# Designing a minibinder for a YecA family protein

The target was a YecA family protein from Oxalobacteraceae, and the sequence used may represent just one domain of it.

Target sequence: MSHPLNDDEYDQLDELLAAIGPHSMDVAKLEGFLTALVVGPAGVAQETWLPGVWGGAAGNDEAAALVLRHHDYMSVWMQKDPGSFEPIYECGGSWTVQAWCDGFLAGVALAADAWAPLRAQQPALLLPFQAPLNAAKVPQAVIRINEFFHMPQPKAAKAGRNDPCPCGSGKKFKKCCGA

The starting binder, a minibinder of 76 residues: QHIYSTREVLRSYVHALVLETALDRVPDQGSAEAQELRRMIREVVEETFEAIDNSADPARFAAIRAISERIMAKVQ

The predicted pose of the binder on its target:
Amino acid sequence: MSHPLNDDEYDQLDELLAAIGPHSMDVAKLEGFLTALVVGPAGVAQETWLPGVWGGAAGNDEAAALVLRHHDYMSVWMQKDPGSFEPIYECGGSWTVQAWCDGFLAGVALAADAWAPLRAQQPALLLPFQAPLNAAKVPQAVIRINEFFHMPQPKAAKAGRNDPCPCGSGKKFKKCCGA
Amino acid sequence: QHIYSTREVLRSYVHALVLETALDRVPDQGSAEAQELRRMIREVVEETFEAIDNSADPARFAAIRAISERIMAKVQ
Repeated sequence: MSHPLNDDEYDQLDELLAAIGPHSMDVAKLEGFLTALVVGPAGVAQETWLPGVWGGAAGNDEAAALVLRHHDYMSVWMQKDPGSFEPIYECGGSWTVQAWCDGFLAGVALAADAWAPLRAQQPALLLPFQAPLNAAKVPQAVIRINEFFHMPQPKAAKAGRNDPCPCGSGKKFKKCCGA
Repeated sequence: QHIYSTREVLRSYVHALVLETALDRVPDQGSAEAQELRRMIREVVEETFEAIDNSADPARFAAIRAISERIMAKVQ
């Protein structure tokens, strides 16, 4: 069942995660972690990343079910309309930007070698997660990272064709870019 | 009068995206499964329109409304 978590289920997940142990992720850190897995390079298997959520403790089947539903929800969101993405800390409350960004970087670290092309070609995209003094920059960085790993690469640009063809700025190529 | 938060709008909208994705994966588009998914999509998209129309700033969701209208047209 792939429906989104409702408010009670987010609260339930926070409680379940807290009960697992002192090193389990909270919901904010979890979403940041899942976002990195979703927008980052493919190939990190569930059995590799899911234990990281528990922080070394034994998992909980009920928590795992909620985590996997949120992972699927994020995957569809980033595939179908990444431009509408908003991180959960935009809702306020106890879900902090710092926890979210720590989770994102934990996801990067889990597959560090696969992230090397992004660090070599667009290292500035990781800066918002390392010093989240400006939370407004995080959503755009997420969208750009998703484009880097999951969108068709533009061909060597033939600048000067009058049809717009910029990745992310031209409407017509945008149709391809958002495919 | 209930005012829908941005989170409530996005939750309903992304739910419609999830259901549309599930529908696209059904091998037989004439099957009872596909018909039920279409019904659910129509219901969730209507909820999305209601949430947008009753949010603090409906205009900020113009792109989401446009995509939701395309989804509705596809499943009608």

The site on the target combined its N-terminal stretch, M1 to D7, a helical surface bearing Y73, V76, W77 and K80, and the nearby D81, S84 and E86. The binder laid its first helix across this site, with further contacts from its third. All structures and outcomes here were computed, and none was checked by experiment.

Each design was made from, and compared with, the best one so far, called the template. Changes always refer to binder residues.

## The first helix along the target's W77 and K80

Were the binder to take on T21D, the predicted result would be an improvement in binding. The threonine, on the first helix, had only grazed the target's V76 and K80, whereas the aspartate rested against both. A negative charge beside the lysine plausibly helped, although no salt bridge between them was seen. This design became the template.

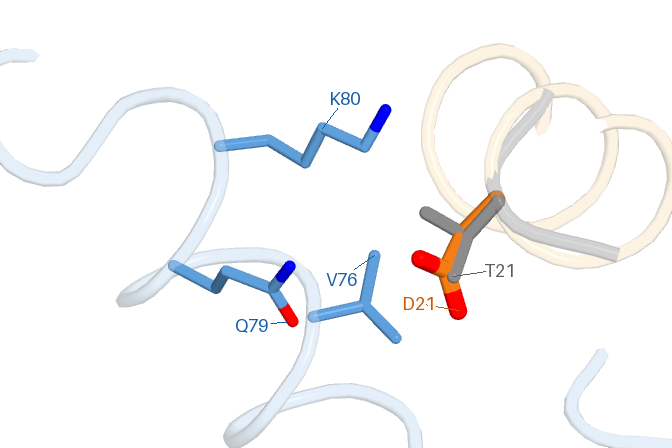
T21D beside the target's V76, Q79 and K80, with the old side chain in gray, the new one in orange and target residues in blue. Here and below, any dashes link polar atoms that lie close in one sampled model; a bond that most other predictions lack is treated as absent in the text.

With V14I, predicted binding came out far weaker than for the template. Isoleucine lay against the target's Y73 and W77, just as valine had. Elsewhere, the binder's E20 and D24 lost their salt bridges to the target's K80, while D21 gained one. The extra carbon may have shifted the helix in this setting, and the change was set aside.

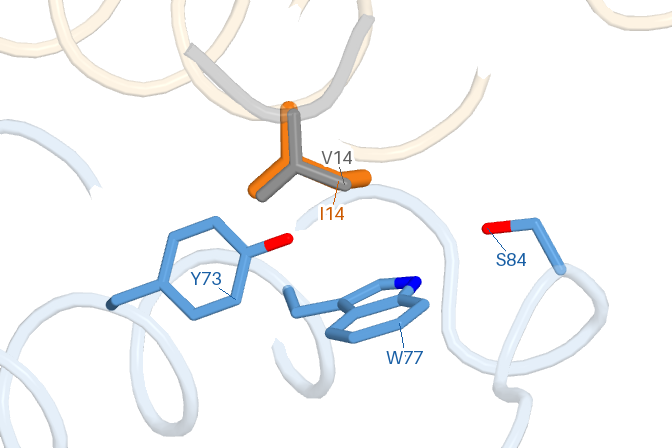
V14I with the target's Y73, W77 and S84.

The modelled interaction between the target and the L17E variant suffered badly. Leucine had leaned on the target's K80, and with glutamate the binder could not be placed reliably. An acid near a lysine sounds attractive, but this position may have needed leucine's nonpolar surface more than another charge.

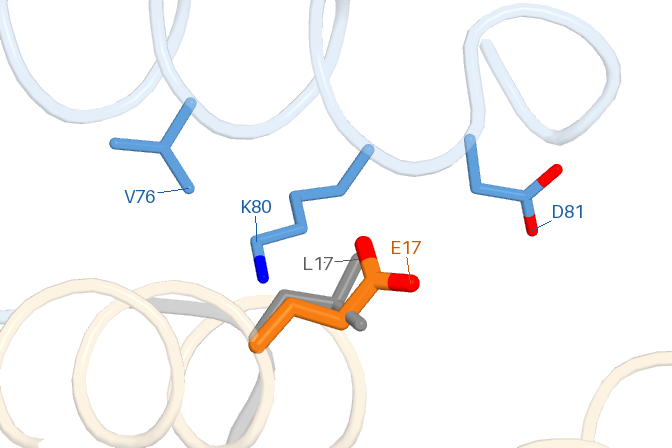
L17E laid onto the earlier design's pose, near the target's V76, K80 and D81.

Making the change D21I would bring a large predicted loss of binding. Isoleucine still touched the target's V76 and K80, but the binder's D24 lost its salt bridge to that lysine. Since aspartate had outperformed both threonine and isoleucine, the position seemed to prefer a negative charge to a side chain branched near the backbone. D21 stayed.

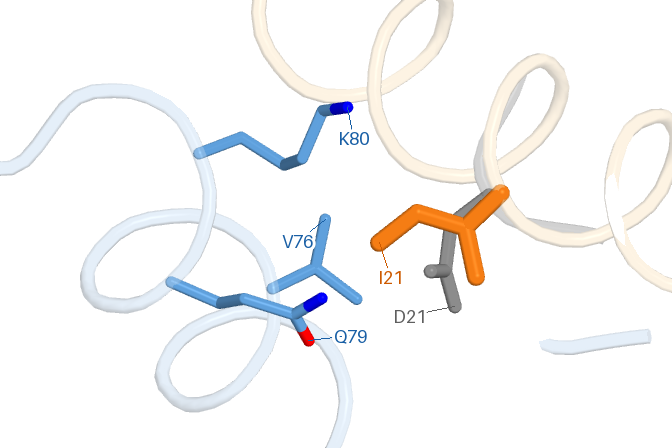
D21I with the target's V76, Q79 and K80.

## The nonpolar face and the target's N-terminus

With V14I/H15L, computed binding came out stronger than for the template. Leucine kept histidine's contacts with the target's H3 and P4, while I14 met P4 and W77 instead of Y73 and W77. The binder's L17 also reached the target's W77, and I67 on the third helix reached its D81.

V14I alone had done poorly on the same template, so H15L made the difference in this pairing, perhaps by offering the proline ring a more hydrophobic partner. Whether leucine would have helped without I14 was not tested. Both changes entered the template.

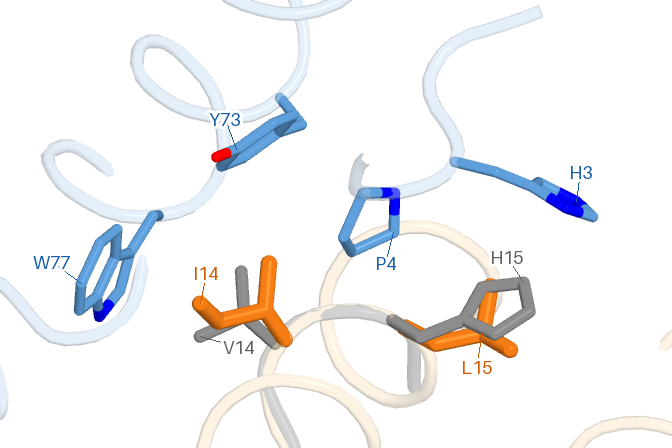
V14I/H15L with the target's H3, P4, Y73 and W77.

The predicted interaction between the target and the V18A variant suffered. Valine had touched the target's S2, Y73 and V76, but alanine met only M1. Neighboring contacts rearranged too, with the binder's I14 leaving the target's P4 and L17 leaving its W77. Valine's bulk probably helped seat the helix between the N-terminus and the helical surface, and it was retained.

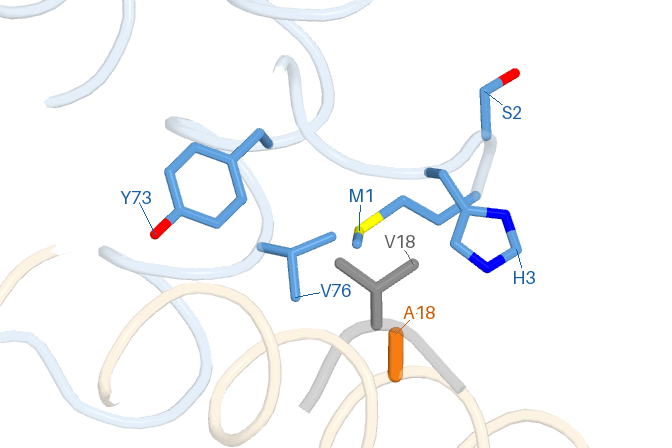
V18A with the target's M1, S2, H3, Y73 and V76.

Were the binder to adopt L17I, the expected result would be much weaker binding. Leucine had spanned the target's W77 and K80, whereas isoleucine kept only K80, whose salt bridge with the binder's E20 gave way to one with D21. These side chains are equal in size, so shape was the likely issue: isoleucine branches closer to the backbone.

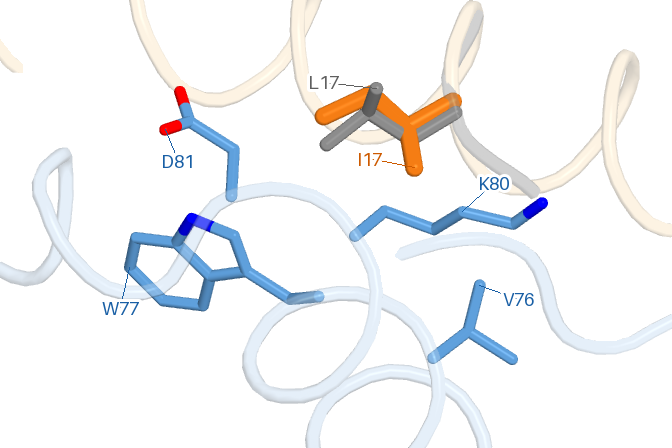
L17I with the target's V76, W77, K80 and D81.

## Around the target's D81, E86 and D7

With Y13N, predicted binding fell far below the template's. The tyrosine, on the first helix, had both rested against the target's D81 and hydrogen bonded to it. The asparagine variant had no dependable placement. Asparagine can donate hydrogen bonds, but it may have been too short to stand in for tyrosine.

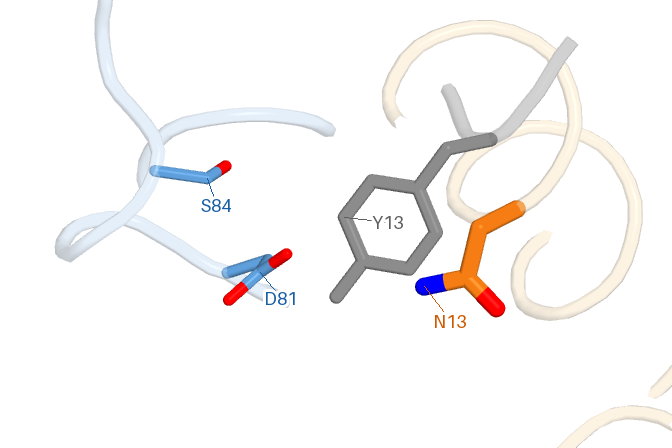
Y13N near the target's D81 and S84.

The modelled interaction between the target and the L10P/A32P variant suffered heavily. Leucine had contacted the target's E86, and proline touched W77 instead. Position 32, on the second helix, made no consistent target contact before or after. Proline lacks the backbone NH used in helical hydrogen bonding, so either change could have disturbed the fold, and their effects could not be separated.

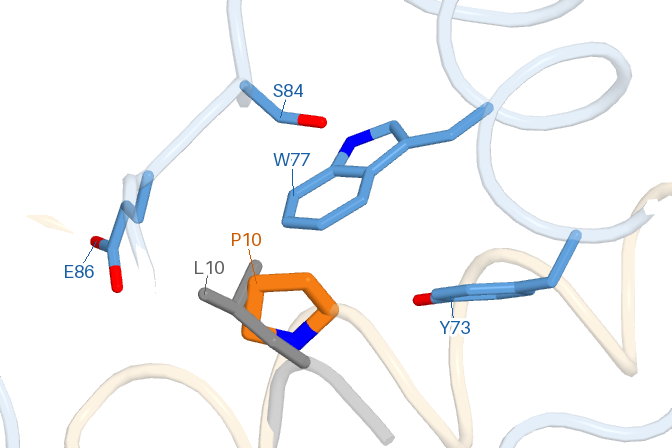
L10P with the target's Y73, W77, S84 and E86.

Giving the binder Y13F would cause a large predicted loss of binding. Phenylalanine kept the ring and removed only the hydroxyl, yet the binder could no longer be positioned with any certainty. That pointed to tyrosine's hydrogen bond with the target's D81 as an important anchor.

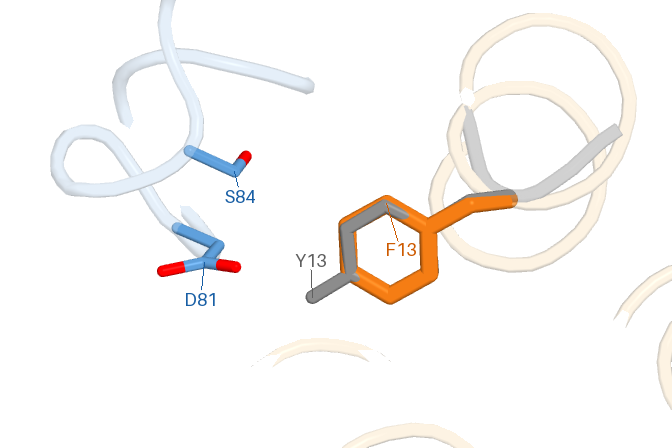
Y13F laid onto the earlier design's pose, near the target's D81 and S84.

With R11H, computed binding came out weaker than for the template. Arginine, on the first helix, had touched the target's N6 and formed a salt bridge with its D7. Histidine touched P4 and N6 but lost the bridge. Being shorter and mostly uncharged at neutral pH, it was probably a poorer partner for the aspartate, so R11 remained.

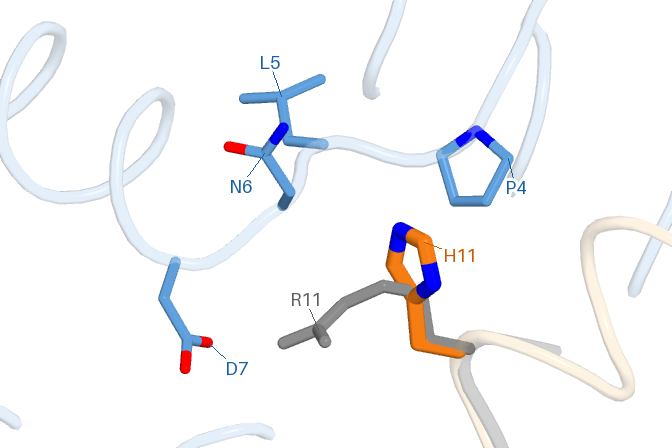
R11H with the target's P4, L5, N6 and D7.

The predicted interaction between the target and the L10Y/L17I variant deteriorated sharply. The binder's L10 had met the target's E86, and L17 its W77 and K80, but the variant yielded no trustworthy arrangement to compare. L17I had already been very costly alone, so this design said little about tyrosine at binder position 10.

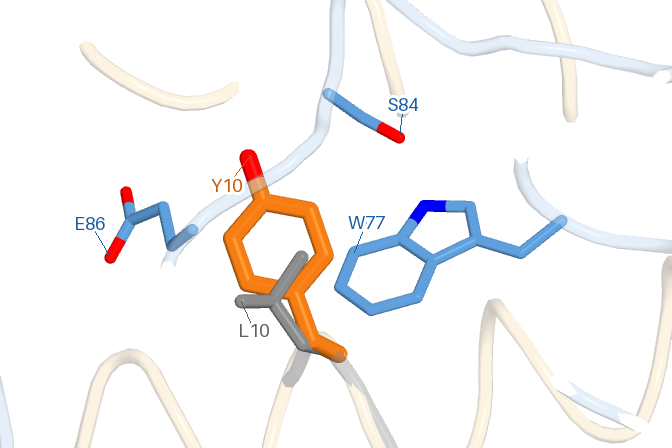
L10Y laid onto the earlier design's pose, near the target's W77, S84 and E86.

Were the binder to carry Y13T, the predicted result would be a steep loss of binding. Again the model could not settle on a placement. Threonine has a hydroxyl, but holds it close to the backbone. Together with asparagine and phenylalanine, it suggested that the target's D81 called for both tyrosine's reach and its hydrogen bond donor.

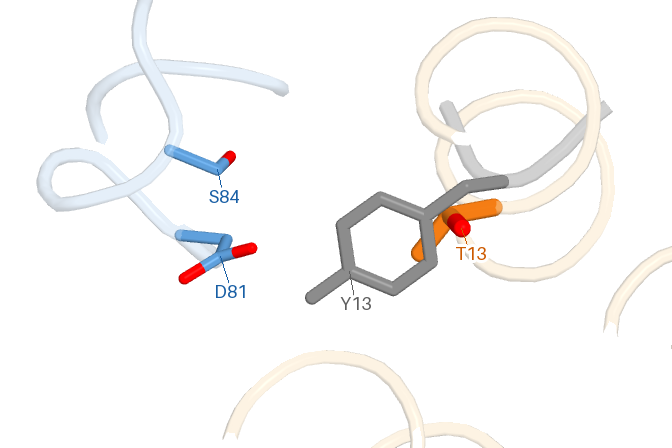
Y13T near the target's D81 and S84.

## From the target's K80 across to M1

With L17F, predicted binding came out far weaker than for the template. Phenylalanine kept leucine's contact with the target's K80 but lost W77. The binder's L10, I14 and V18 lost contact with the target's E86, P4 and Y73, respectively, and its E8 came close to the target's like-charged D7. The ring may have nudged the helix out of place. Hydrophobicity alone did not seem sufficient at position 17, and leucine stayed.

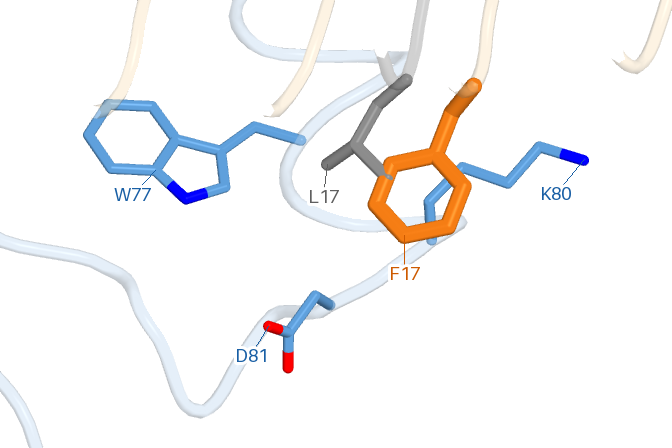
L17F with the target's W77, K80 and D81.

The modelled interaction between the target and the A22Q variant benefited. Alanine, on the first helix, had made no lasting target contact, while glutamine lightly brushed the target's M1, S2 and H3. A longer polar side chain could suit this exposed edge, though such faint contacts did not fully explain the gain. The change was kept.

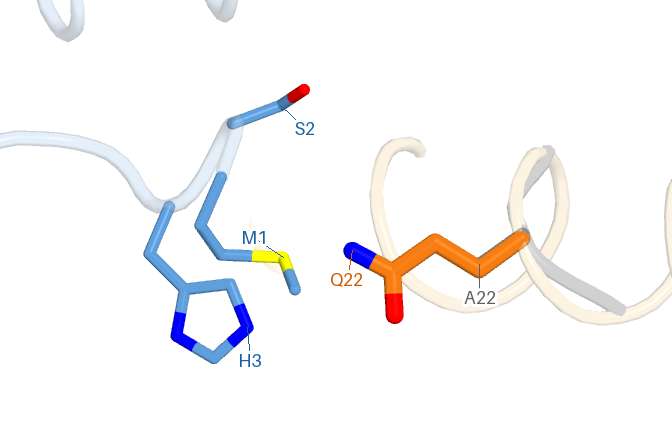
A22Q with the target's M1, S2 and H3.

## What the target wants from a binder

The best design overall carried V14I/H15L/T21D/A22Q. It was predicted to bind far better than the starting binder, and its interface was modelled with confidence.

Final sequence: QHIYSTREVLRSYILALVLEDQLDRVPDQGSAEAQELRRMIREVVEETFEAIDNSADPARFAAIRAISERIMAKVQ

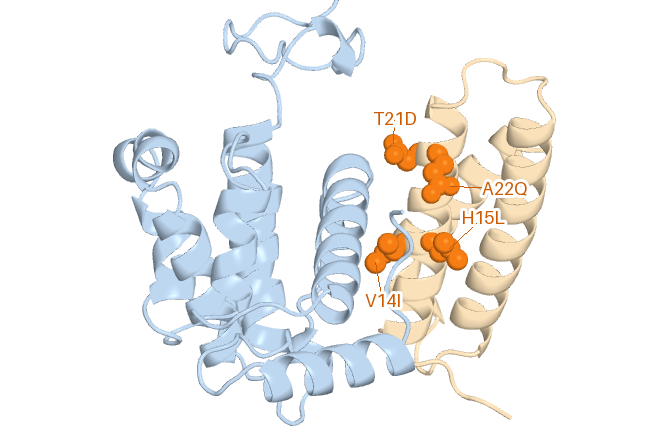
The final complex, with the target in pale blue, the binder in pale orange and side chains that differ from the start as orange spheres.

The predictions favored a first helix with a closely fitted nonpolar face. That meant leucine at 17 against the target's W77 and K80, valine at 18 against S2 and V76, and I14 together with L15 around P4.

Around that face, they favored tyrosine at 13 to hydrogen bond with the target's D81, arginine at 11 to pair with D7, and glutamine at 22 near the N-terminus. Aspartate suited position 21, beside the target's K80, which formed salt bridges with the binder's E20 and D24. The binder's R7 and R60 also formed salt bridges, with the target's D7 and E86 respectively, and L10, I64 and I67 added packing, but none of these was changed on its own.

The predictions argued against shortening Y13 or removing its hydroxyl, replacing L17 even with isoleucine or phenylalanine, shrinking V18, giving up the charge at 11 or 21, and introducing I14 without L15. Helix prolines also looked risky, though they were tried only as a pair.